Client: My target is bacterial elongation factor P, with this sequence: MKLKAIQLRKGNIILFNNDLYVLTEVTHITPGKGQAVVQTKMKHIQTGQNAEKRYRPDESVEKAELETRKMEYIYDEGDDLIFMDQETFEQIPMHKEFLGDAIYYLLPNTVVDVNFYKNQPIGVELPLSVDLRVVETEPTLKTATVTSSYKPAVLETGLKVQVPPFIEEGEIVRIDTRDGKYLERVKE

The starting design is a 66-residue minibinder: HPPDRPLTKKEKKRLFEKGKRLNRKGYRGEFTEEDKKELERLLEEAGNDKDLRAFFEWMRRKYVLQ

Structure prediction before any mutation:
């Protein structure tokens, strides 16, 4: 929908240079002489690239309205992961390159929030944590009594993580999806 | 014999839930001969539903037809 620049607020998503940006700062400048301006700072919604734009207060700016759907990862085929809308059961493909590192947190039946703009997926929000099985790590050290360091592990999705030394191959660990760090061991 | 009509939302959900359970078993390397038989029943029950068939036929290629 179209807004006047004077109506812009921090957190609005706008169309700028044919791409979507989230406003990080909005400052209204009213000089003693000259015209008022709306100074905006923004980040590209997908890349995080910074941009700035000065608008006239009455300038038309398109505010993007996003739709969020809860979707379940069902299976992978070729270069795509197939997601299913939990309400309609419609399936959509999402390219692995688009998903990037998120693929390391996705097991079948993982539910994510998918953001849509004009019926196109533009972002995926992972759950806060995911439970993954350890497929490779060093054996537990029985005699480590001085501050035992975390050790590397490879999880079933290929995710590489640092885990406590007591974690063994075949165990399930809970991982924070925002930073990829070990949270706790999960009992089956 | 599957119905010649489109599946209802409830029927489609039920079949997807069954398929998801089988797929979890397949991902864990636990797909049995009983699971193969169940998958064939799911394919019959899916009828002409494109979403269900895409999923179940993928599972057959992945876990049965190697």
């Amino acid at each position: 929908m179209k807004l006047k620049a004077i109506q812009l607020r921090k957190g609005n998503i706008i169309l700028f240079n044919n791409d979507l940006y989230v406003l990080t700062e909005v400052t209204h400048i009213t000089p003693g002489k000259g015209q008022a301006v709306v100074q905006t700072k923004m980040k590209h919604i997908q890349t995080g690239q910074n941009a700035e734009k000065r608008y006239r207060p009455d300038e038309s700016v398109e505010k993007a309205e996003l739709e969020t759907r809860k979707m379940e990862y069902i299976y992978d085929e070729g270069d795509d992961l197939i997601f299913m809308d939990q309400e309609t059961f419609e399936q959509i493909p999402m390219h692995k390159e688009f998903l990037g590192d998120a693929i390391y947190y996705l097991l079948p039946n993982t539910v994510v929030d998918v953001n849509f703009y004009k019926n196109q997926p533009i972002g995926v929000e992972l759950p806060l944590s995911v439970d993954l099985r350890v497929v490779e790590t060093e054996p537990t050290l029985k005699t480590a009594t001085v501050t035992s360091s975390y050790k590397p592990a490879v999880l079933e999705t290929g995710l590489k993580v640092q885990v406590p030394p007591f974690i063994e191959e075949g165990e399930i660990v809970r991982i924070d999806t925002r930073d990829g760090k070990y949270l706790e061991r999960v009992k089956e | 014999h599957p119905p010649d009509r489109p599946l209802t939302k409830k029927e489609k959900k039920r079949l997807f839930e069954k398929g998801k359970r089988l797929n979890r078993k397949g991902y864990r390397g636990e797909f049995t001969e009983e699971d193969k038989k169940e998958l064939e029943r799911l394919l019959e029950e899916a009828g002409n539903d494109k979403d269900l068939r895409a999923f179940f036929e993928w599972m057959r290629r992945k876990y049965v037809l190697q």

Where does it sit on the target?

Consultant: The site is mostly strands, including target E72, I74, Y75, D76, E77, M84, F89, Q91 and N109, with loop residues such as P108 alongside. In binder helix 1, K9, K12, K13 and F16 gather around target F89, K20 forms a salt bridge with target E72, and Y27 rests against target P108. In helix 3, F55 and W58 meet target Y75, while R61 pairs with target E77. These structures, and every effect on binding we discuss, are computational predictions rather than measurements.

Client: What does A54V+R61L do to the binder?

Consultant: It is predicted to be deleterious, so the starting design remains the current lead. Both edits are in helix 3. Valine at 54 only grazes target Y75 and Q91, as alanine does, while leucine at 61 gives up the salt bridge to target E77. Elsewhere, binder R24 and Y27 gain hydrogen bonds to the target backbone at P108 and E156, respectively. The lost charge pair may outweigh those gains, though the two edits cannot be separated.

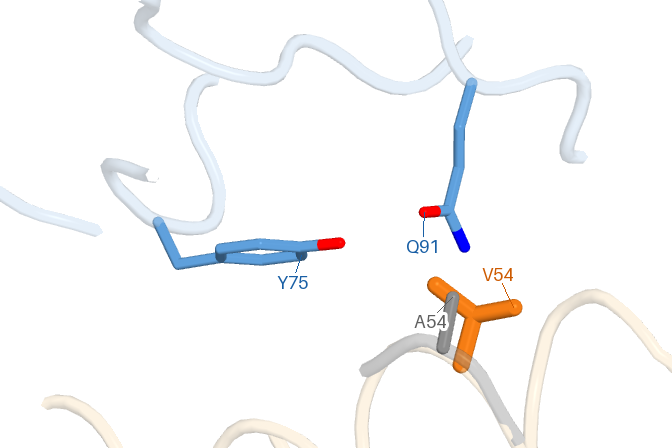
A54V beside target Y75 and Q91, with the old side chain in gray, the new one in orange and target residues in blue. The close-ups each come from a single predicted structure, whose polar contacts are dashed; the description keeps to bonds found in a majority of the models.

Client: How about R24Q+Y27R?

Consultant: This pair is predicted to be strongly beneficial, and the design becomes the current lead. In helix 1, position 24 brushes target N109 before and after, and arginine at 27 lies against target P108 just as tyrosine does. Binder K9 and N23 actually lose their hydrogen bonds to the target backbone at E87 and I74. The contacts do not explain the improvement.

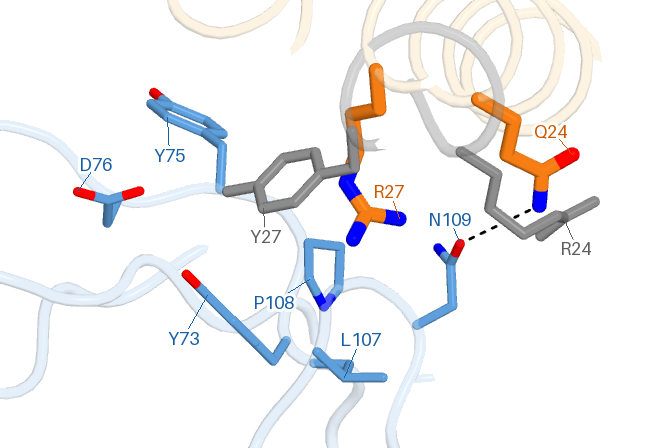
R24Q+Y27R with target Y73, Y75, D76, L107, P108 and N109.

Client: What happens with F55I?

Consultant: Against the new lead, it is predicted to be strongly deleterious. F55 in helix 3 sits against target I74 and Y75, and with isoleucine the binder cannot be placed reliably. A smaller, branched side chain probably cannot cover that hydrophobic patch the way a flat ring does.

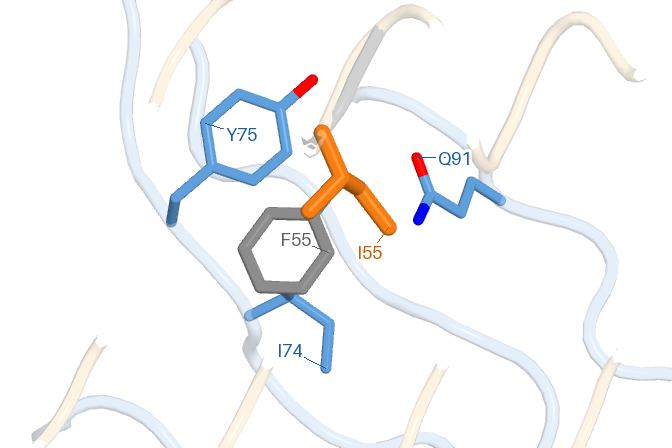
F55I laid onto the earlier design's pose, near target I74, Y75 and Q91.

Client: And K20Q?

Consultant: That edit is predicted to be strongly deleterious. The helix 1 lysine lies along target E72 and forms a salt bridge with it, whereas the glutamine design has no dependable bound arrangement. Glutamine can hydrogen bond but carries no charge, which suggests that the charge pairing matters.

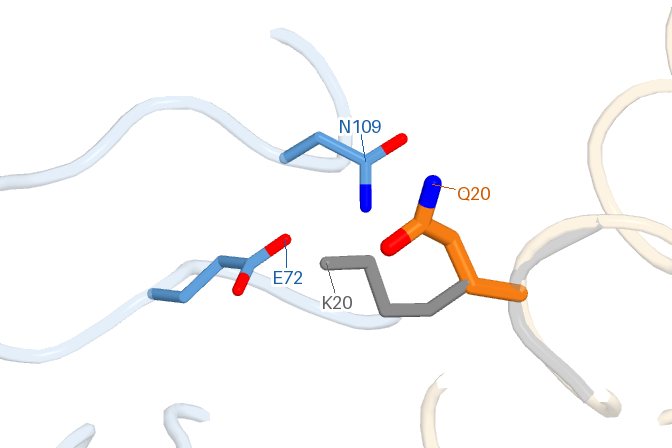
K20Q superimposed on the earlier design's pose, with target E72 and N109.

Client: What comes of K13E+R27H?

Consultant: Together they are predicted to be strongly deleterious. Both are in helix 1. Glutamate at 13 keeps the contact with target F89, but histidine at 27 leaves target P108 and only skims target E156. Losing the proline contact could be responsible, as could adding negative charge near an acidic site. This design cannot tell us which.

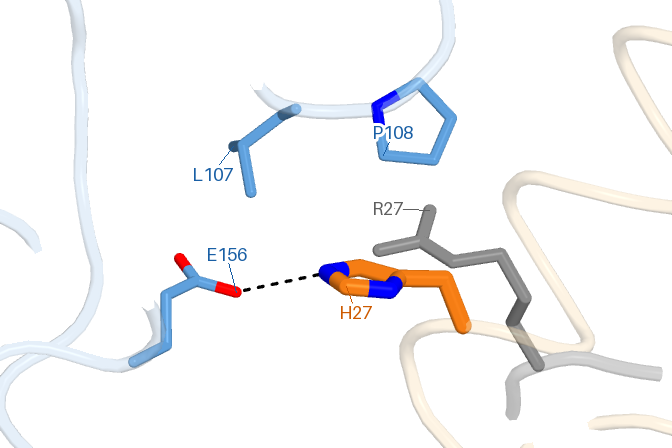
R27H with target L107, P108 and E156.

Client: How does Q24K fare?

Consultant: It is predicted to be neutral, and the current lead stays. Glutamine has only a glancing contact with target N109, and lysine makes no lasting contact, so there seems to be little to lose at this helix 1 position.

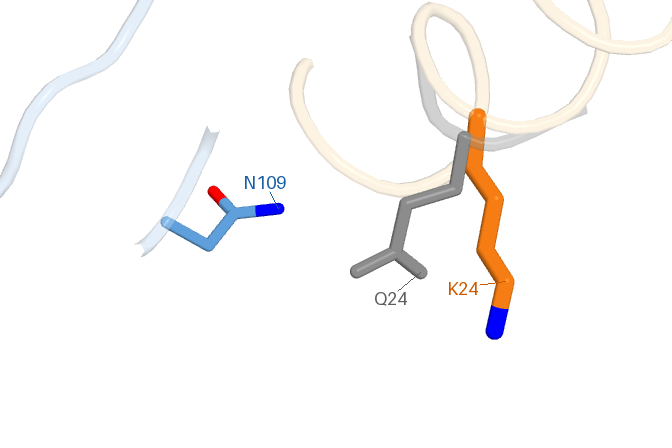
Q24K near target N109.

Client: What about K20H+A54M?

Consultant: The combination is predicted to be strongly deleterious. In the lead, binder K20 pairs with target E72 and A54 just reaches target Y75. After the edits, the binder's placement is uncertain. Histidine is shorter than lysine and mostly uncharged, so a lost salt bridge would agree with K20Q, although the bulkier methionine in helix 3 may contribute.

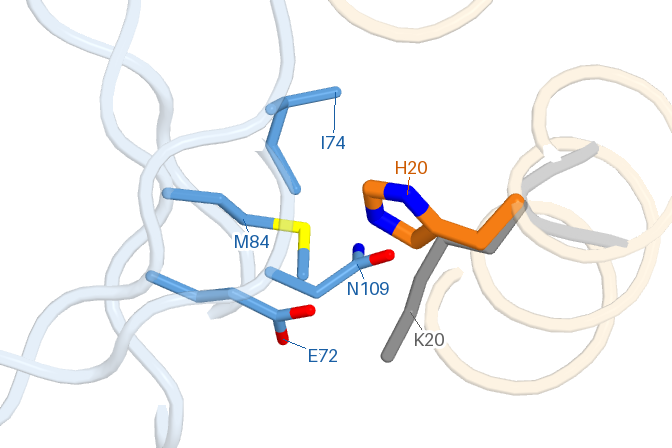
K20H laid onto the earlier design's pose, among target E72, I74, M84 and N109.

Client: What is the call on K10A?

Consultant: It is predicted to be neutral and is not carried forward. Although its helix 1 neighbor K9 meets the target, position 10 has no stable contact as either lysine or alanine. Alanine suits a helix, so trimming this side chain plausibly costs little.

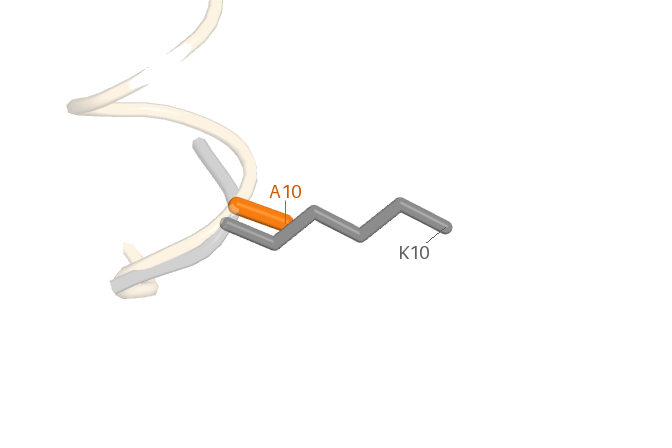
K10A, with no target residue close enough to be drawn.

Client: And R41E?

Consultant: This charge reversal is also predicted to be neutral, leaving the lead unchanged. Position 41 is in helix 2, where neither arginine nor glutamate engages the target. Charge probably matters less away from the interface.

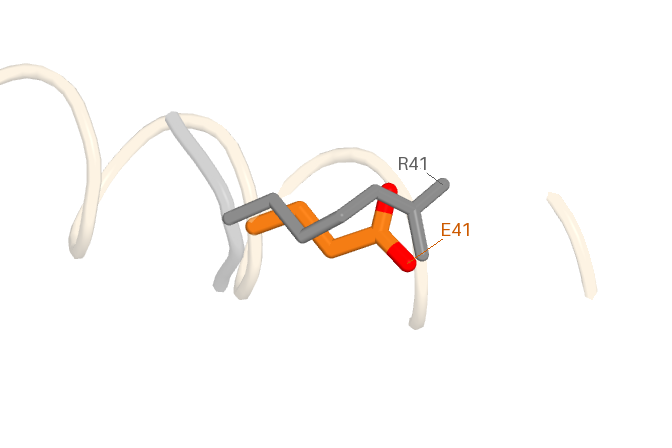
R41E, with no target residue near enough to show.

Client: What does K12P do?

Consultant: Proline here is predicted to be strongly deleterious. The lysine touches target F89 only lightly in the lead, yet the edited binder has no trustworthy position on the target. The likely cause is the backbone: proline lacks the amide hydrogen that a helix needs, and could distort helix 1, which carries F16 and K20.

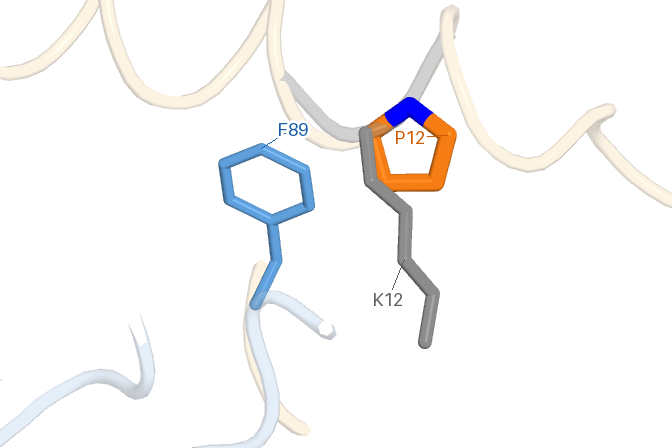
K12P overlaid on the earlier design's pose, beside target F89.

Client: How does R14S+Q24R compare?

Consultant: It is predicted to be neutral, so neither helix 1 edit is kept. Position 14 stays out of steady contact, and arginine at 24 grazes target N109 much as glutamine does. Because this restores the starting residue at 24 without evident cost, Y27R looks like the source of the earlier gain, provided R14S is not masking something.

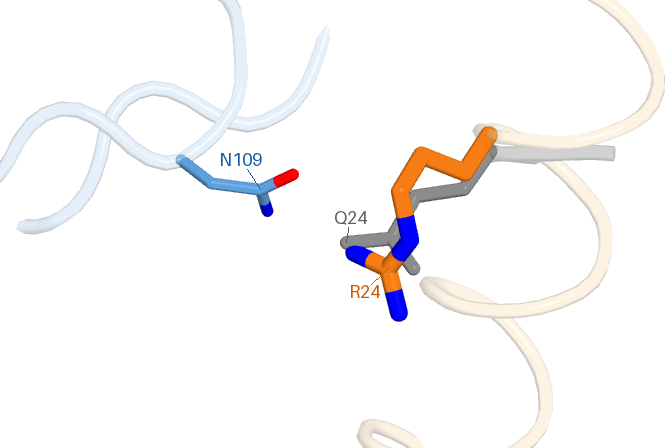
Q24R near target N109.

Client: What about N23L+F55L?

Consultant: This design is predicted to be strongly deleterious. In the lead, N23 in helix 1 brushes target I74, and F55 covers target I74 and Y75. With two leucines, no convincing complex emerges. Loss of the aromatic ring would fit the F55I result, but N23L may share the blame.

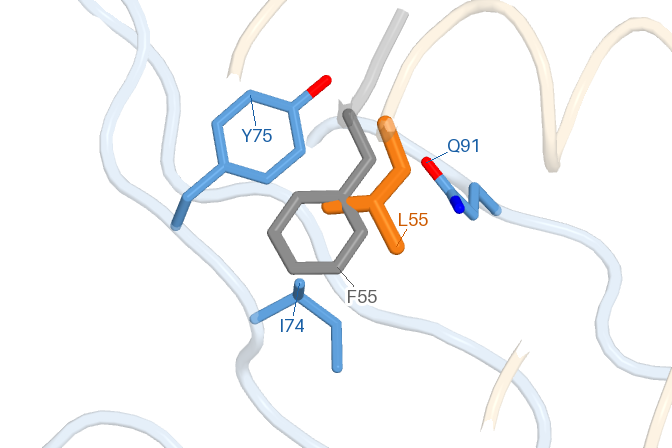
F55L with target I74, Y75 and Q91.

Client: And L52W?

Consultant: It is predicted to be beneficial, and joins R24Q+Y27R in the current lead. Leucine at this helix 3 position makes no consistent target contact, while tryptophan reaches target M84. Binder K20 also comes to lie against target N109 instead of E72, though its salt bridge to E72 persists. The gain plausibly comes from the large ring burying more of the methionine's hydrophobic surface.

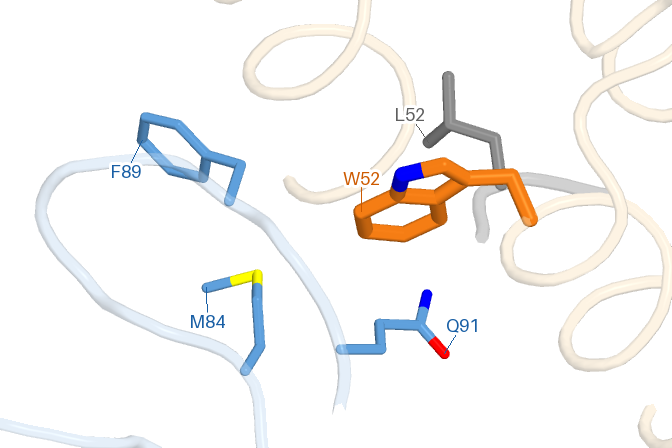
L52W with target M84, F89 and Q91.

Client: What happens with K20R+E30R?

Consultant: Relative to the lead carrying W52, the pair is predicted to be deleterious. Arginine at 20 retains both the salt bridge to target E72 and the contact with target N109. Position 30, in a binder loop, has no steady partner on the target either way. The contacts leave the decline unexplained, and either edit could cause it.

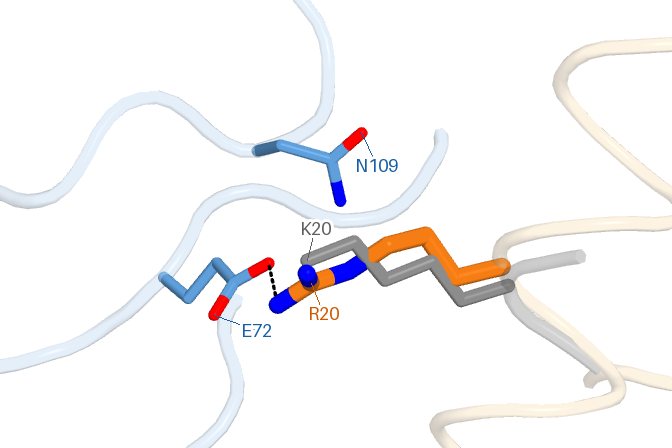
K20R with target E72 and N109.

Client: How does K9L+F55W fare?

Consultant: It is predicted to be neutral, so the lead stands. Leucine at 9 in helix 1 keeps target F89 and adds T88. Tryptophan at 55 spans target I74, Y75 and M84, where this lead's phenylalanine meets only Y75. Binder N23 gains a hydrogen bond to the target I74 backbone and binder Q24 gains one to target N109, while binder F16 loses its contact with I74. More contacts need not mean stronger predicted binding, but another aromatic at 55 appears tolerated, at least alongside K9L.

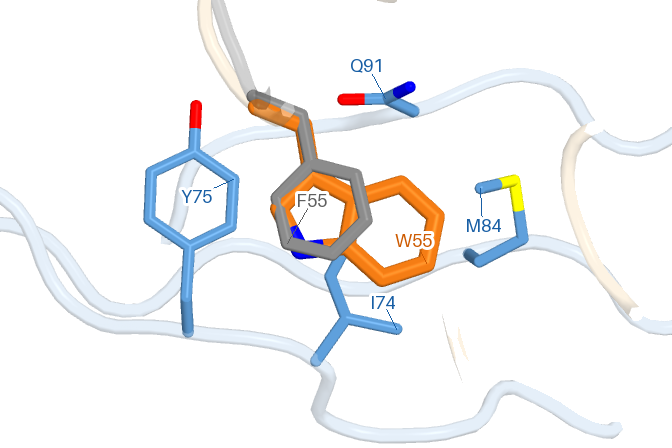
F55W with target I74, Y75, M84 and Q91.

Client: Which design comes out best overall?

Consultant: The one with R24Q+Y27R+L52W. Together these edits are predicted to be strongly beneficial relative to the start, and the interface is modelled with confidence. Its sequence is: HPPDRPLTKKEKKRLFEKGKRLNQKGRRGEFTEEDKKELERLLEEAGNDKDWRAFFEWMRRKYVLQ

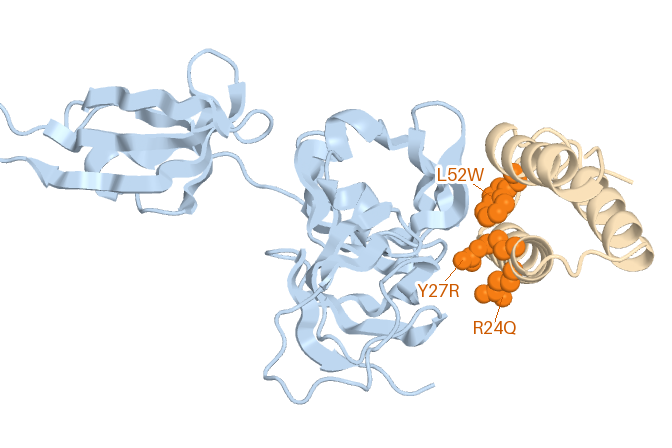
The whole final complex, with the target in pale blue, the binder in pale orange and side chains that differ from the start as orange spheres.

Client: So what does this target want from a binder?

Consultant: The predictions favor aromatic side chains over the hydrophobic strands: binder F16 against target I74, M84 and F89, W52 against target M84, and F55 and W58 against target Y75. W58 also hydrogen bonds to the target D76 backbone. Around these, binder K9, K12 and K13 flank target F89, and binder D51 meets target Q91.

They also favor positive partners for the target's acids, with lysine at binder position 20 for E72 and arginine at 61 for E77. Arginine at 27, against target P108, appears preferred too, while binder positions 10, 14, 24 and 41 tolerate the edits tried.

The predictions argue against an aliphatic residue at 55, an uncharged one at 20 and proline within helix 1. R61L, K13E, R27H and K20R also call for caution, though each appears only with a second edit.